# Substitutions in a minibinder against a DUF4890 protein

The target is a DUF4890 domain-containing protein from Chitinophagaceae.

Target sequence: MFLFLSISVNAQNTMQSPTYRATKLTEWMKKDLQLTDGQASKIQDINLKYANKTEEVKNSTVGKRQKIQTLKNNERAKDAELKQVLNETQYKTYVNKKNELKEKVKEEERVRKEGY

Starting binder: SIKEELEEIERQLESAKGQGSYYFDPYFEIGVKLLELIRKAKDPELKKKAKKLLKIVLRKFKPYFN

All structures and changes in binding were predicted by computer, not measured in the lab.

## Helix 2 and its neighbors

Design 1 placed F24K in the binder's second helix and was predicted to bind worse than the starting sequence, which remained the parent (the best design so far). Phe24 had only grazed target Thr54, yet the lysine variant could not be positioned reliably. Repulsion from nearby target Lys78 and Lys98 may have contributed.

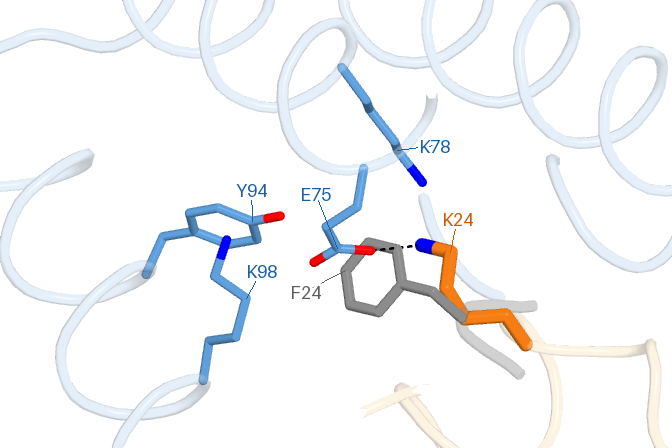
F24K near target Glu75, Lys78, Tyr94 and Lys98, with the old side chain gray, the new one orange and target residues blue. In every panel, a dashed line is a polar contact in that particular model; the discussion ignores those that don't recur across predictions.

Design 2 combined E29P, V32A and Y64F, and computed binding went up, making it the new parent. In helix 2, Pro29 lay against target Leu25 and Trp28, whereas Glu29 had met Lys24 and Leu25 and hydrogen-bonded to the latter's backbone. Ala32 kept valine's contact with Trp28 but not with Lys97. In helix 3, Phe64 stayed on target Leu71, giving up tyrosine's contact with Lys72 and hydrogen bond to Glu75. Nonpolar side chains plausibly suited these hydrophobic patches, though no substitution could be credited individually.

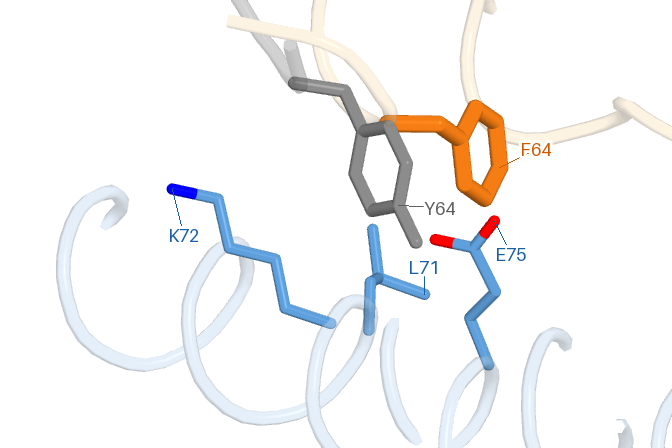
Y64F beside target Leu71, Lys72 and Glu75.

With Y22L, F28R and R59S, design 3 was strongly disfavored by the calculation. No dependable complex emerged. In the parent, loop residue Tyr22 had rested on target Lys58 and Leu71, and Arg59 in helix 3 had sat near the like-charged Arg112. Phe28 in helix 2 had nestled among target Trp28, Tyr94, Lys97, Lys98 and Leu101. Putting a positive charge into that hydrophobic, lysine-rimmed site was a likely liability.

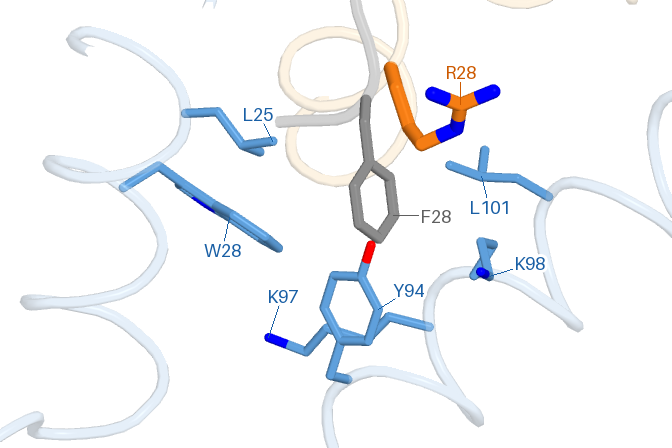
F28R laid onto the parent's pose, among target Leu25, Trp28, Tyr94, Lys97, Lys98 and Leu101.

Design 4 carried F28Q, K55H and K62E, and it too was predicted to bind much worse. Its placement was uncertain. In helix 3, Lys55 had leaned on target Glu108, and Lys62 had formed a salt bridge with Glu109 that glutamate could not reproduce. The repeated loss of Phe28 suggested that a neutral polar group was also a poor replacement for the ring, although the other substitutions clouded the comparison.

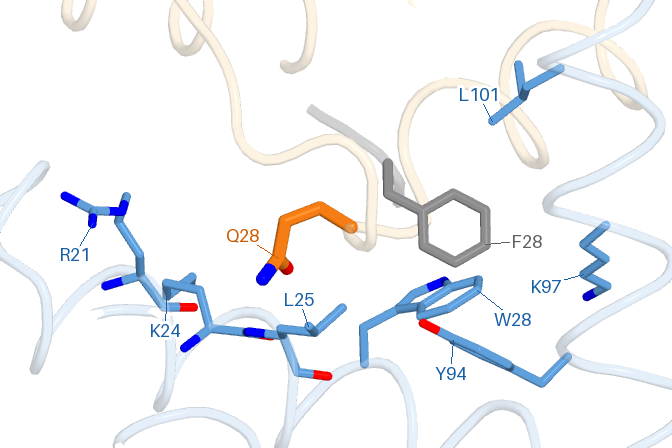
F28Q laid onto the parent's pose, near target Leu25, Trp28, Tyr94 and Leu101.

## The helix 3 surface and the loop before helix 2

R59K and K62A, in design 5, left computed binding about the same, and the parent was retained. Lys59 only brushed target Arg112, while Ala62 lost the salt bridge to Glu109 and made little contact with it or Val105. Either the bridge mattered little, or easing the repulsion at position 59 offset its loss.

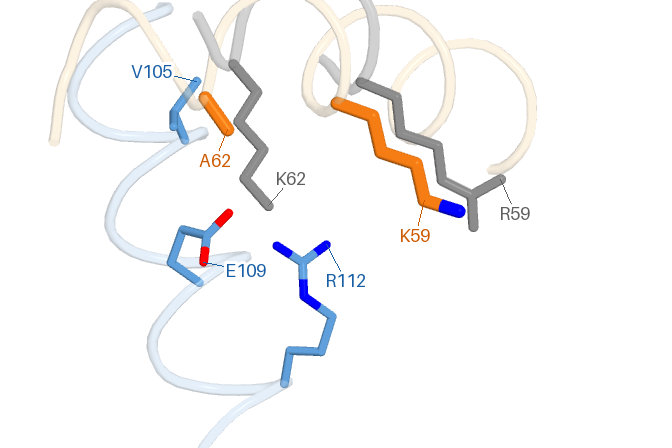
K62A and R59K facing target Val105, Glu109 and Arg112.

Design 6 paired Y23K with L35F, and the modelled interaction became far weaker. The model found no convincing arrangement. Loop residue Tyr23 had lain against target Arg21 and Lys58 and hydrogen-bonded to Glu55, so lysine would have replaced a ring with a positive charge between two basic residues. Leu35 in helix 2 had met target Glu100, Leu101 and Lys104, where phenylalanine might have fitted less well.

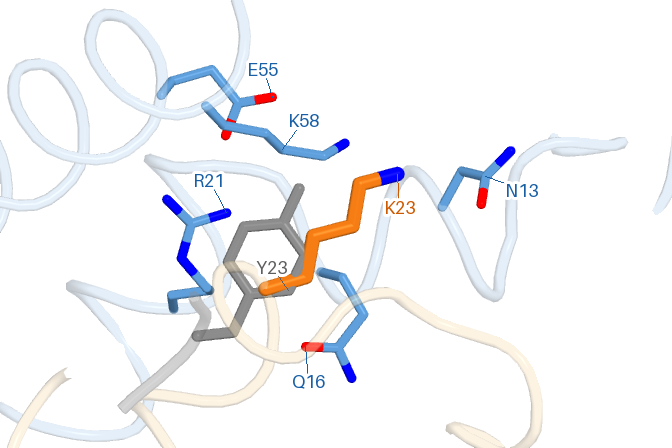
Y23K laid onto the parent's pose, near target Arg21, Glu55 and Lys58.

F24R, L35F and L58Y together were expected to hurt severely in design 7. Again the binder's position was unresolved. Phe24 had contacted target Lys98, an unwelcoming neighbor for arginine. Leu58 in helix 3 had fitted against target Lys104, Val105 and Glu108, and larger rings at both 35 and 58 may have crowded that target helix.

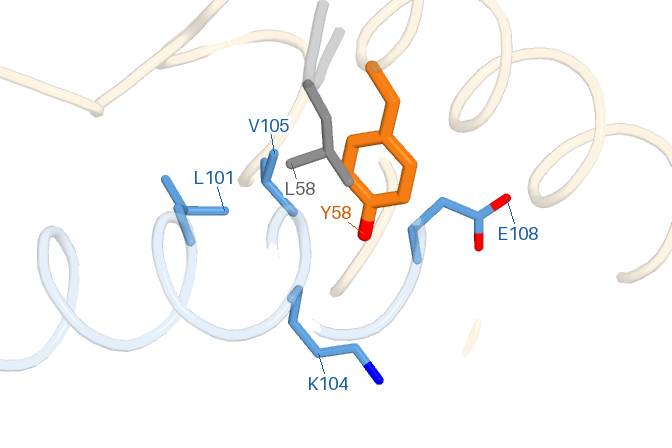
L58Y against target Leu101, Lys104, Val105 and Glu108.

## Along the face of helix 2

Design 8 contained only P26F and was predicted to bind far better, so it became the parent. Near the start of helix 2, Pro26 had reached just target Arg21, but Phe26 also covered Met15 and Tyr20. The larger ring probably buried hydrophobic surface that proline had left open. Nearby, binder Ser15 and Tyr23 gained contacts with target Met15 and Gln16, respectively, although binder Asp25 lost a salt bridge to Lys78.

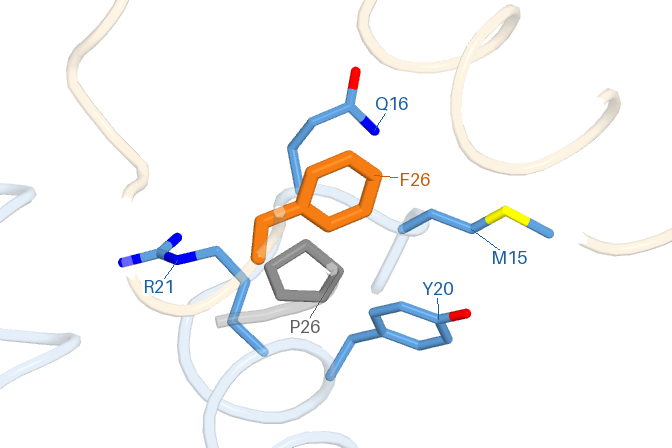
P26F beside target Met15, Gln16, Tyr20 and Arg21.

F24N made no appreciable difference to predicted binding in design 9 and was not kept. Phe24 had touched target Glu75 and Lys98, whereas asparagine made no lasting contact. The ring thus seemed dispensable, suggesting that the earlier trouble with lysine came from its charge.

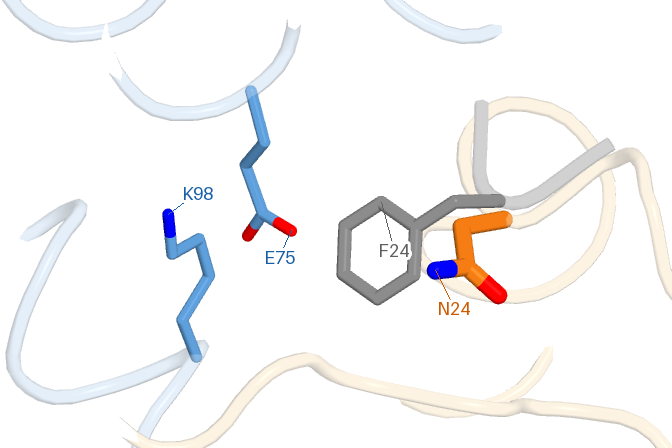
F24N near target Glu75 and Lys98.

Design 10 tested L35F alone, and computed binding went down. Phenylalanine met the same target residues as leucine (Glu100, Leu101 and Lys104), but binder Phe28 lost touch with target Leu25, and Ala32 with Lys97. The added bulk may have nudged helix 2 out of its seat without reaching anything new.

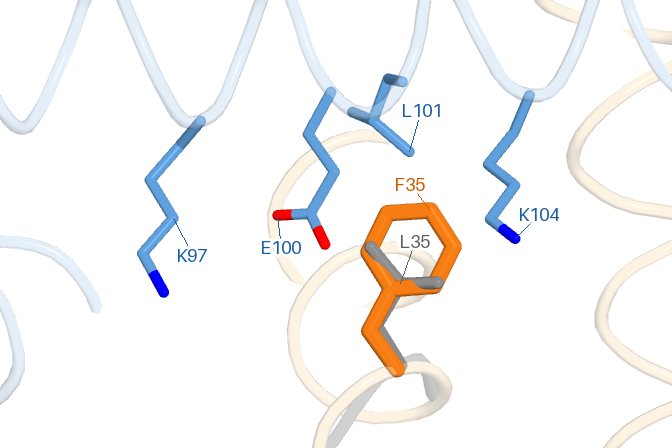
L35F beside target Lys97, Glu100, Leu101 and Lys104.

Design 11, with Y22F, Y23A and F28V, had a much weaker modelled interaction. Phe22 preserved tyrosine's contacts with target Lys58, Lys67 and Leu71. Ala23, however, lost the hydrogen bond to Glu55 and retained only a faint contact with Arg21. Val28 reached only target Trp28, leaving Leu25, Tyr94, Lys97, Lys98 and Leu101 behind. The two shortened side chains were the likely cause, implying that size mattered as well as hydrophobicity.

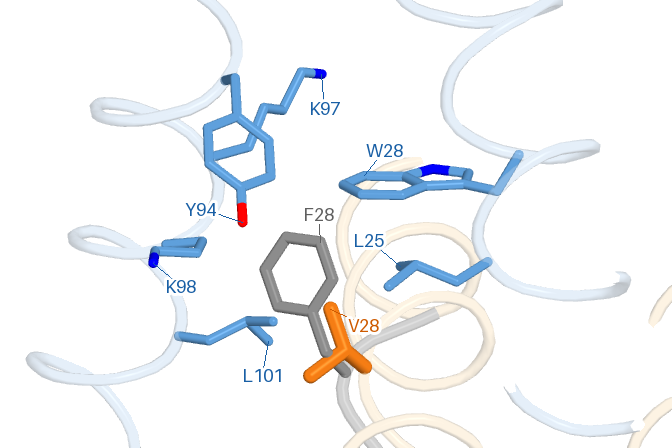
F28V among target Leu25, Trp28, Tyr94, Lys97, Lys98 and Leu101.

The calculation disfavored design 12, which introduced A32E and F65W. Glu32 kept alanine's contacts, added target Leu101 and formed a salt bridge with Lys97, but it also approached the like-charged Glu100. At the end of helix 3, Trp65 met target Leu101, Lys102 and Val105, just as phenylalanine had. Burying a carboxylate or accommodating the larger ring may have cost more than the bridge returned.

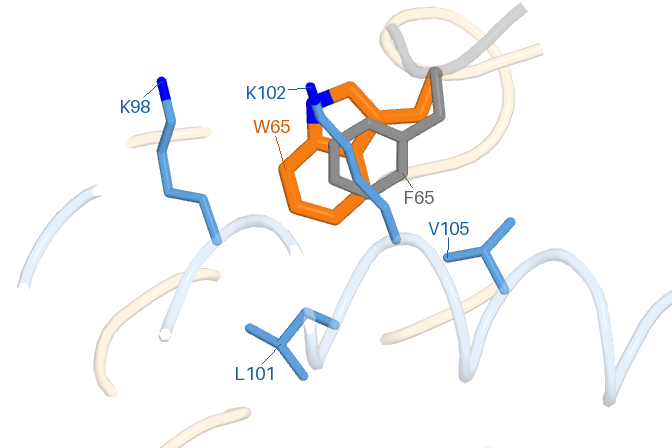
F65W against target Lys98, Leu101, Lys102 and Val105.

Design 13 brought together Q12E, A32P and F61L, with computed binding essentially unchanged, so the parent stayed. In helix 1, Glu12 preserved glutamine's contact with target Met15 and hydrogen bond to Tyr20. Pro32 remained on Trp28 and exchanged Lys97 for Leu101. In helix 3, Phe61 had rested on target Leu101 and Val105, while leucine scarcely reached Leu101. That ring appeared nonessential, unless the other changes compensated.

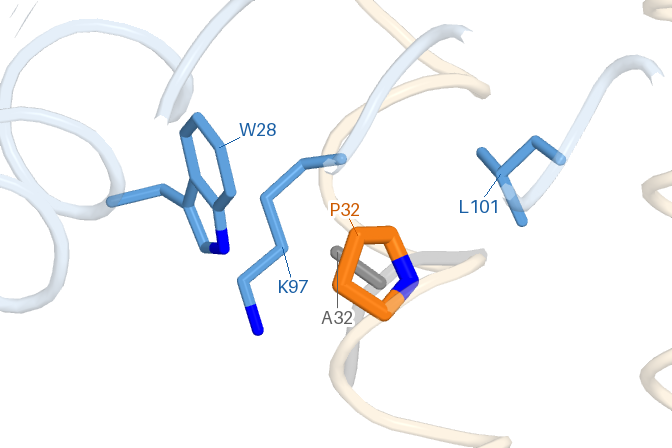
A32P next to target Trp28, Lys97 and Leu101.

## Helix 3 and the rim of the interface

In design 14, L54F and F61L strengthened the modelled interaction and were carried into a new parent. Leu54 had made no persistent target contact, but Phe54 reached from helix 3 to Leu101 and Lys104, which binder Leu35 no longer touched. Leu61 only skimmed target Leu101 and Val105. The new ring at 54 was the more plausible source of the gain, although it was not tested alone.

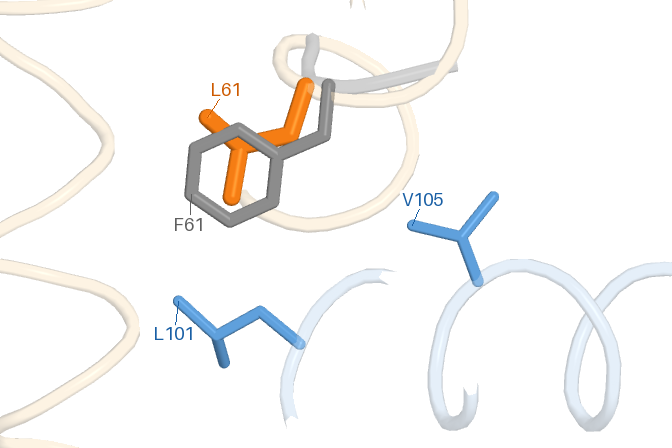
F61L opposite target Leu101 and Val105.

Design 15, bearing D25N, L35A and K62L, was predicted to bind worse. In helix 2, Asn25 traded aspartate's salt bridge with target Arg21 for contact with Leu25 and hydrogen bonds to Glu75 and Lys78. Ala35 fell away from Glu100, and Leu62 stayed on Val105 and Glu109 without the salt bridge. Since losing that bridge had been tolerated in design 5, positions 25 and 35 were the stronger suspects.

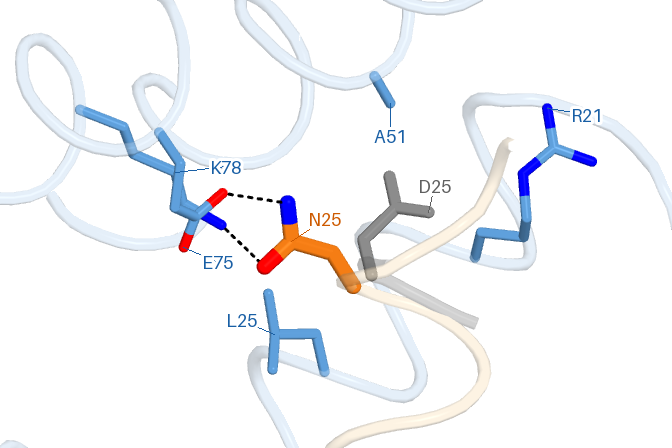
D25N among target Arg21, Leu25, Ala51, Glu75 and Lys78.

F26Y was about neutral in the calculation, and design 16 did not replace the parent. Tyrosine kept the ring's contacts with target Tyr20 and Arg21 and added a hydrogen bond to Gln16. The ring seemed to be what counted, perhaps because the new bond merely replaced one to water.

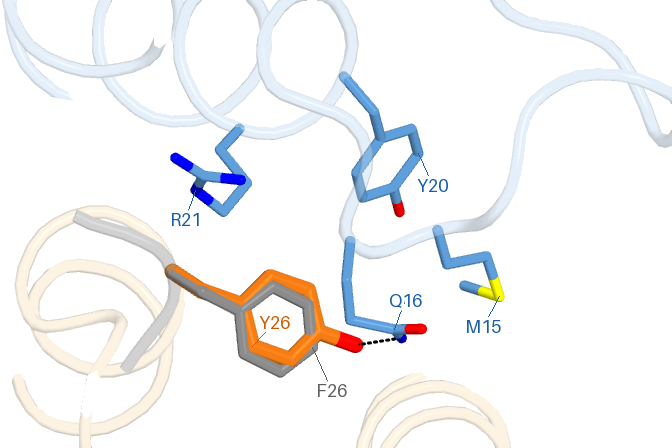
F26Y beside target Met15, Gln16, Tyr20 and Arg21.

Computed binding fell in design 17, which combined F54Y, F64L and N66K. Tyr54 retained target Leu101 and Lys104, but Leu64 replaced phenylalanine's firm contact with Leu71 by glancing ones with Ile68, Leu71 and Lys72. At the binder's C terminus, Lys66 formed a salt bridge with target Asp79 while approaching the like-charged Lys98, and its backbone hydrogen bond moved from Lys72 to Lys102. Looser packing at 64 may have outweighed the new charge pair.

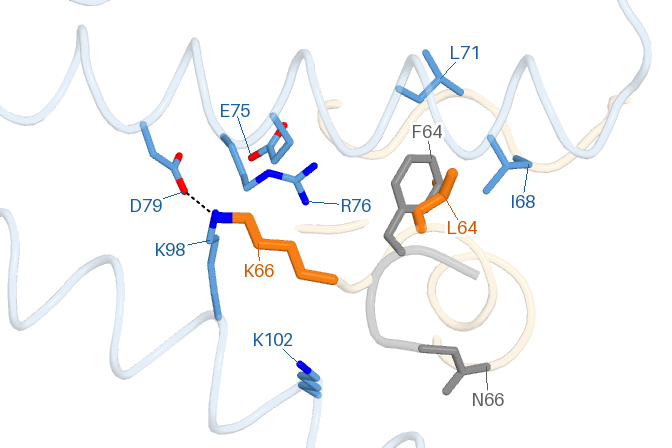
N66K and F64L near target Ile68, Leu71, Asp79, Lys98 and Lys102, with the old binder laid onto the new pose.

Design 18 introduced Q19M, D25Q and F64D and was predicted to bind much worse, leaving the parent in place. Loop residue Met19 touched target Gln16, as glutamine had. Gln25 abandoned the Arg21 salt bridge for Leu25, Ala51 and a hydrogen bond to the backbone of Asn47. Asp64 lost hold of the target, and binder Tyr22 also left Ile68 and Leu71. Uncovering that hydrophobic patch and losing the bridge were both plausible causes.

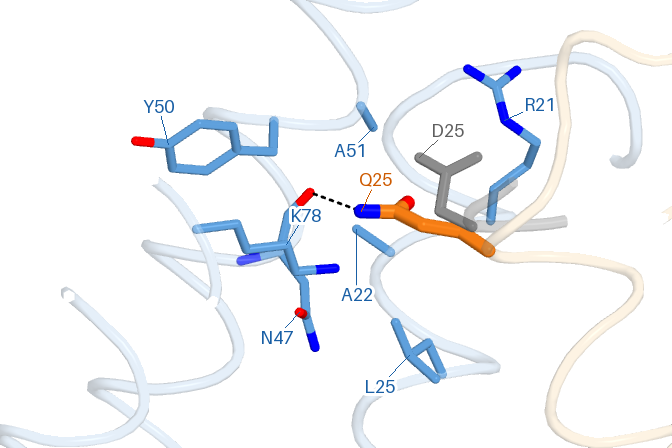
D25Q near target Arg21, Leu25, Asn47 and Ala51.

## The interface as a whole

Design 14 was the best overall, carrying P26F, E29P, V32A, L54F, F61L and Y64F. It was predicted to bind far better than the starting binder, with a confidently modelled interface.

Final binder: SIKEELEEIERQLESAKGQGSYYFDFYFPIGAKLLELIRKAKDPELKKKAKKLFKIVLRKLKPFFN

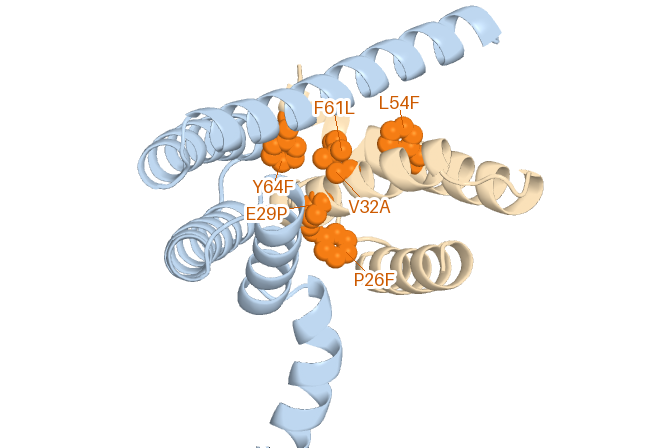
The final complex, with the target pale blue, the binder pale orange and side chains that differ from the start as orange spheres.

The predictions favored aromatic rings on the target's hydrophobic patches. The clearest case was binder position 26, where phenylalanine or tyrosine covered target Tyr20 and Arg21. Evidence from combined substitutions also supported Phe28 in the site around target Trp28, Tyr94 and Leu101, Tyr23 between Arg21 and Lys58, Phe54 on Leu101 and Lys104, and Phe64 on Leu71.

Elsewhere, the favored designs had compact nonpolar residues at binder positions 29 and 32 against target Trp28, leucine at 35 and 58, and Asp25 paired with target Arg21. Position 24 tolerated asparagine, and the salt bridge from 62 appeared optional.

The calculation argued against lysine at 24 and phenylalanine at 35. Less directly, it disfavored a positive charge at 23, glutamate at 32, and small or polar replacements for the rings at 23, 28 and 64. New hydrogen bonds and salt bridges did not by themselves signal better predicted binding, and the gains came with well-fitted nonpolar contacts.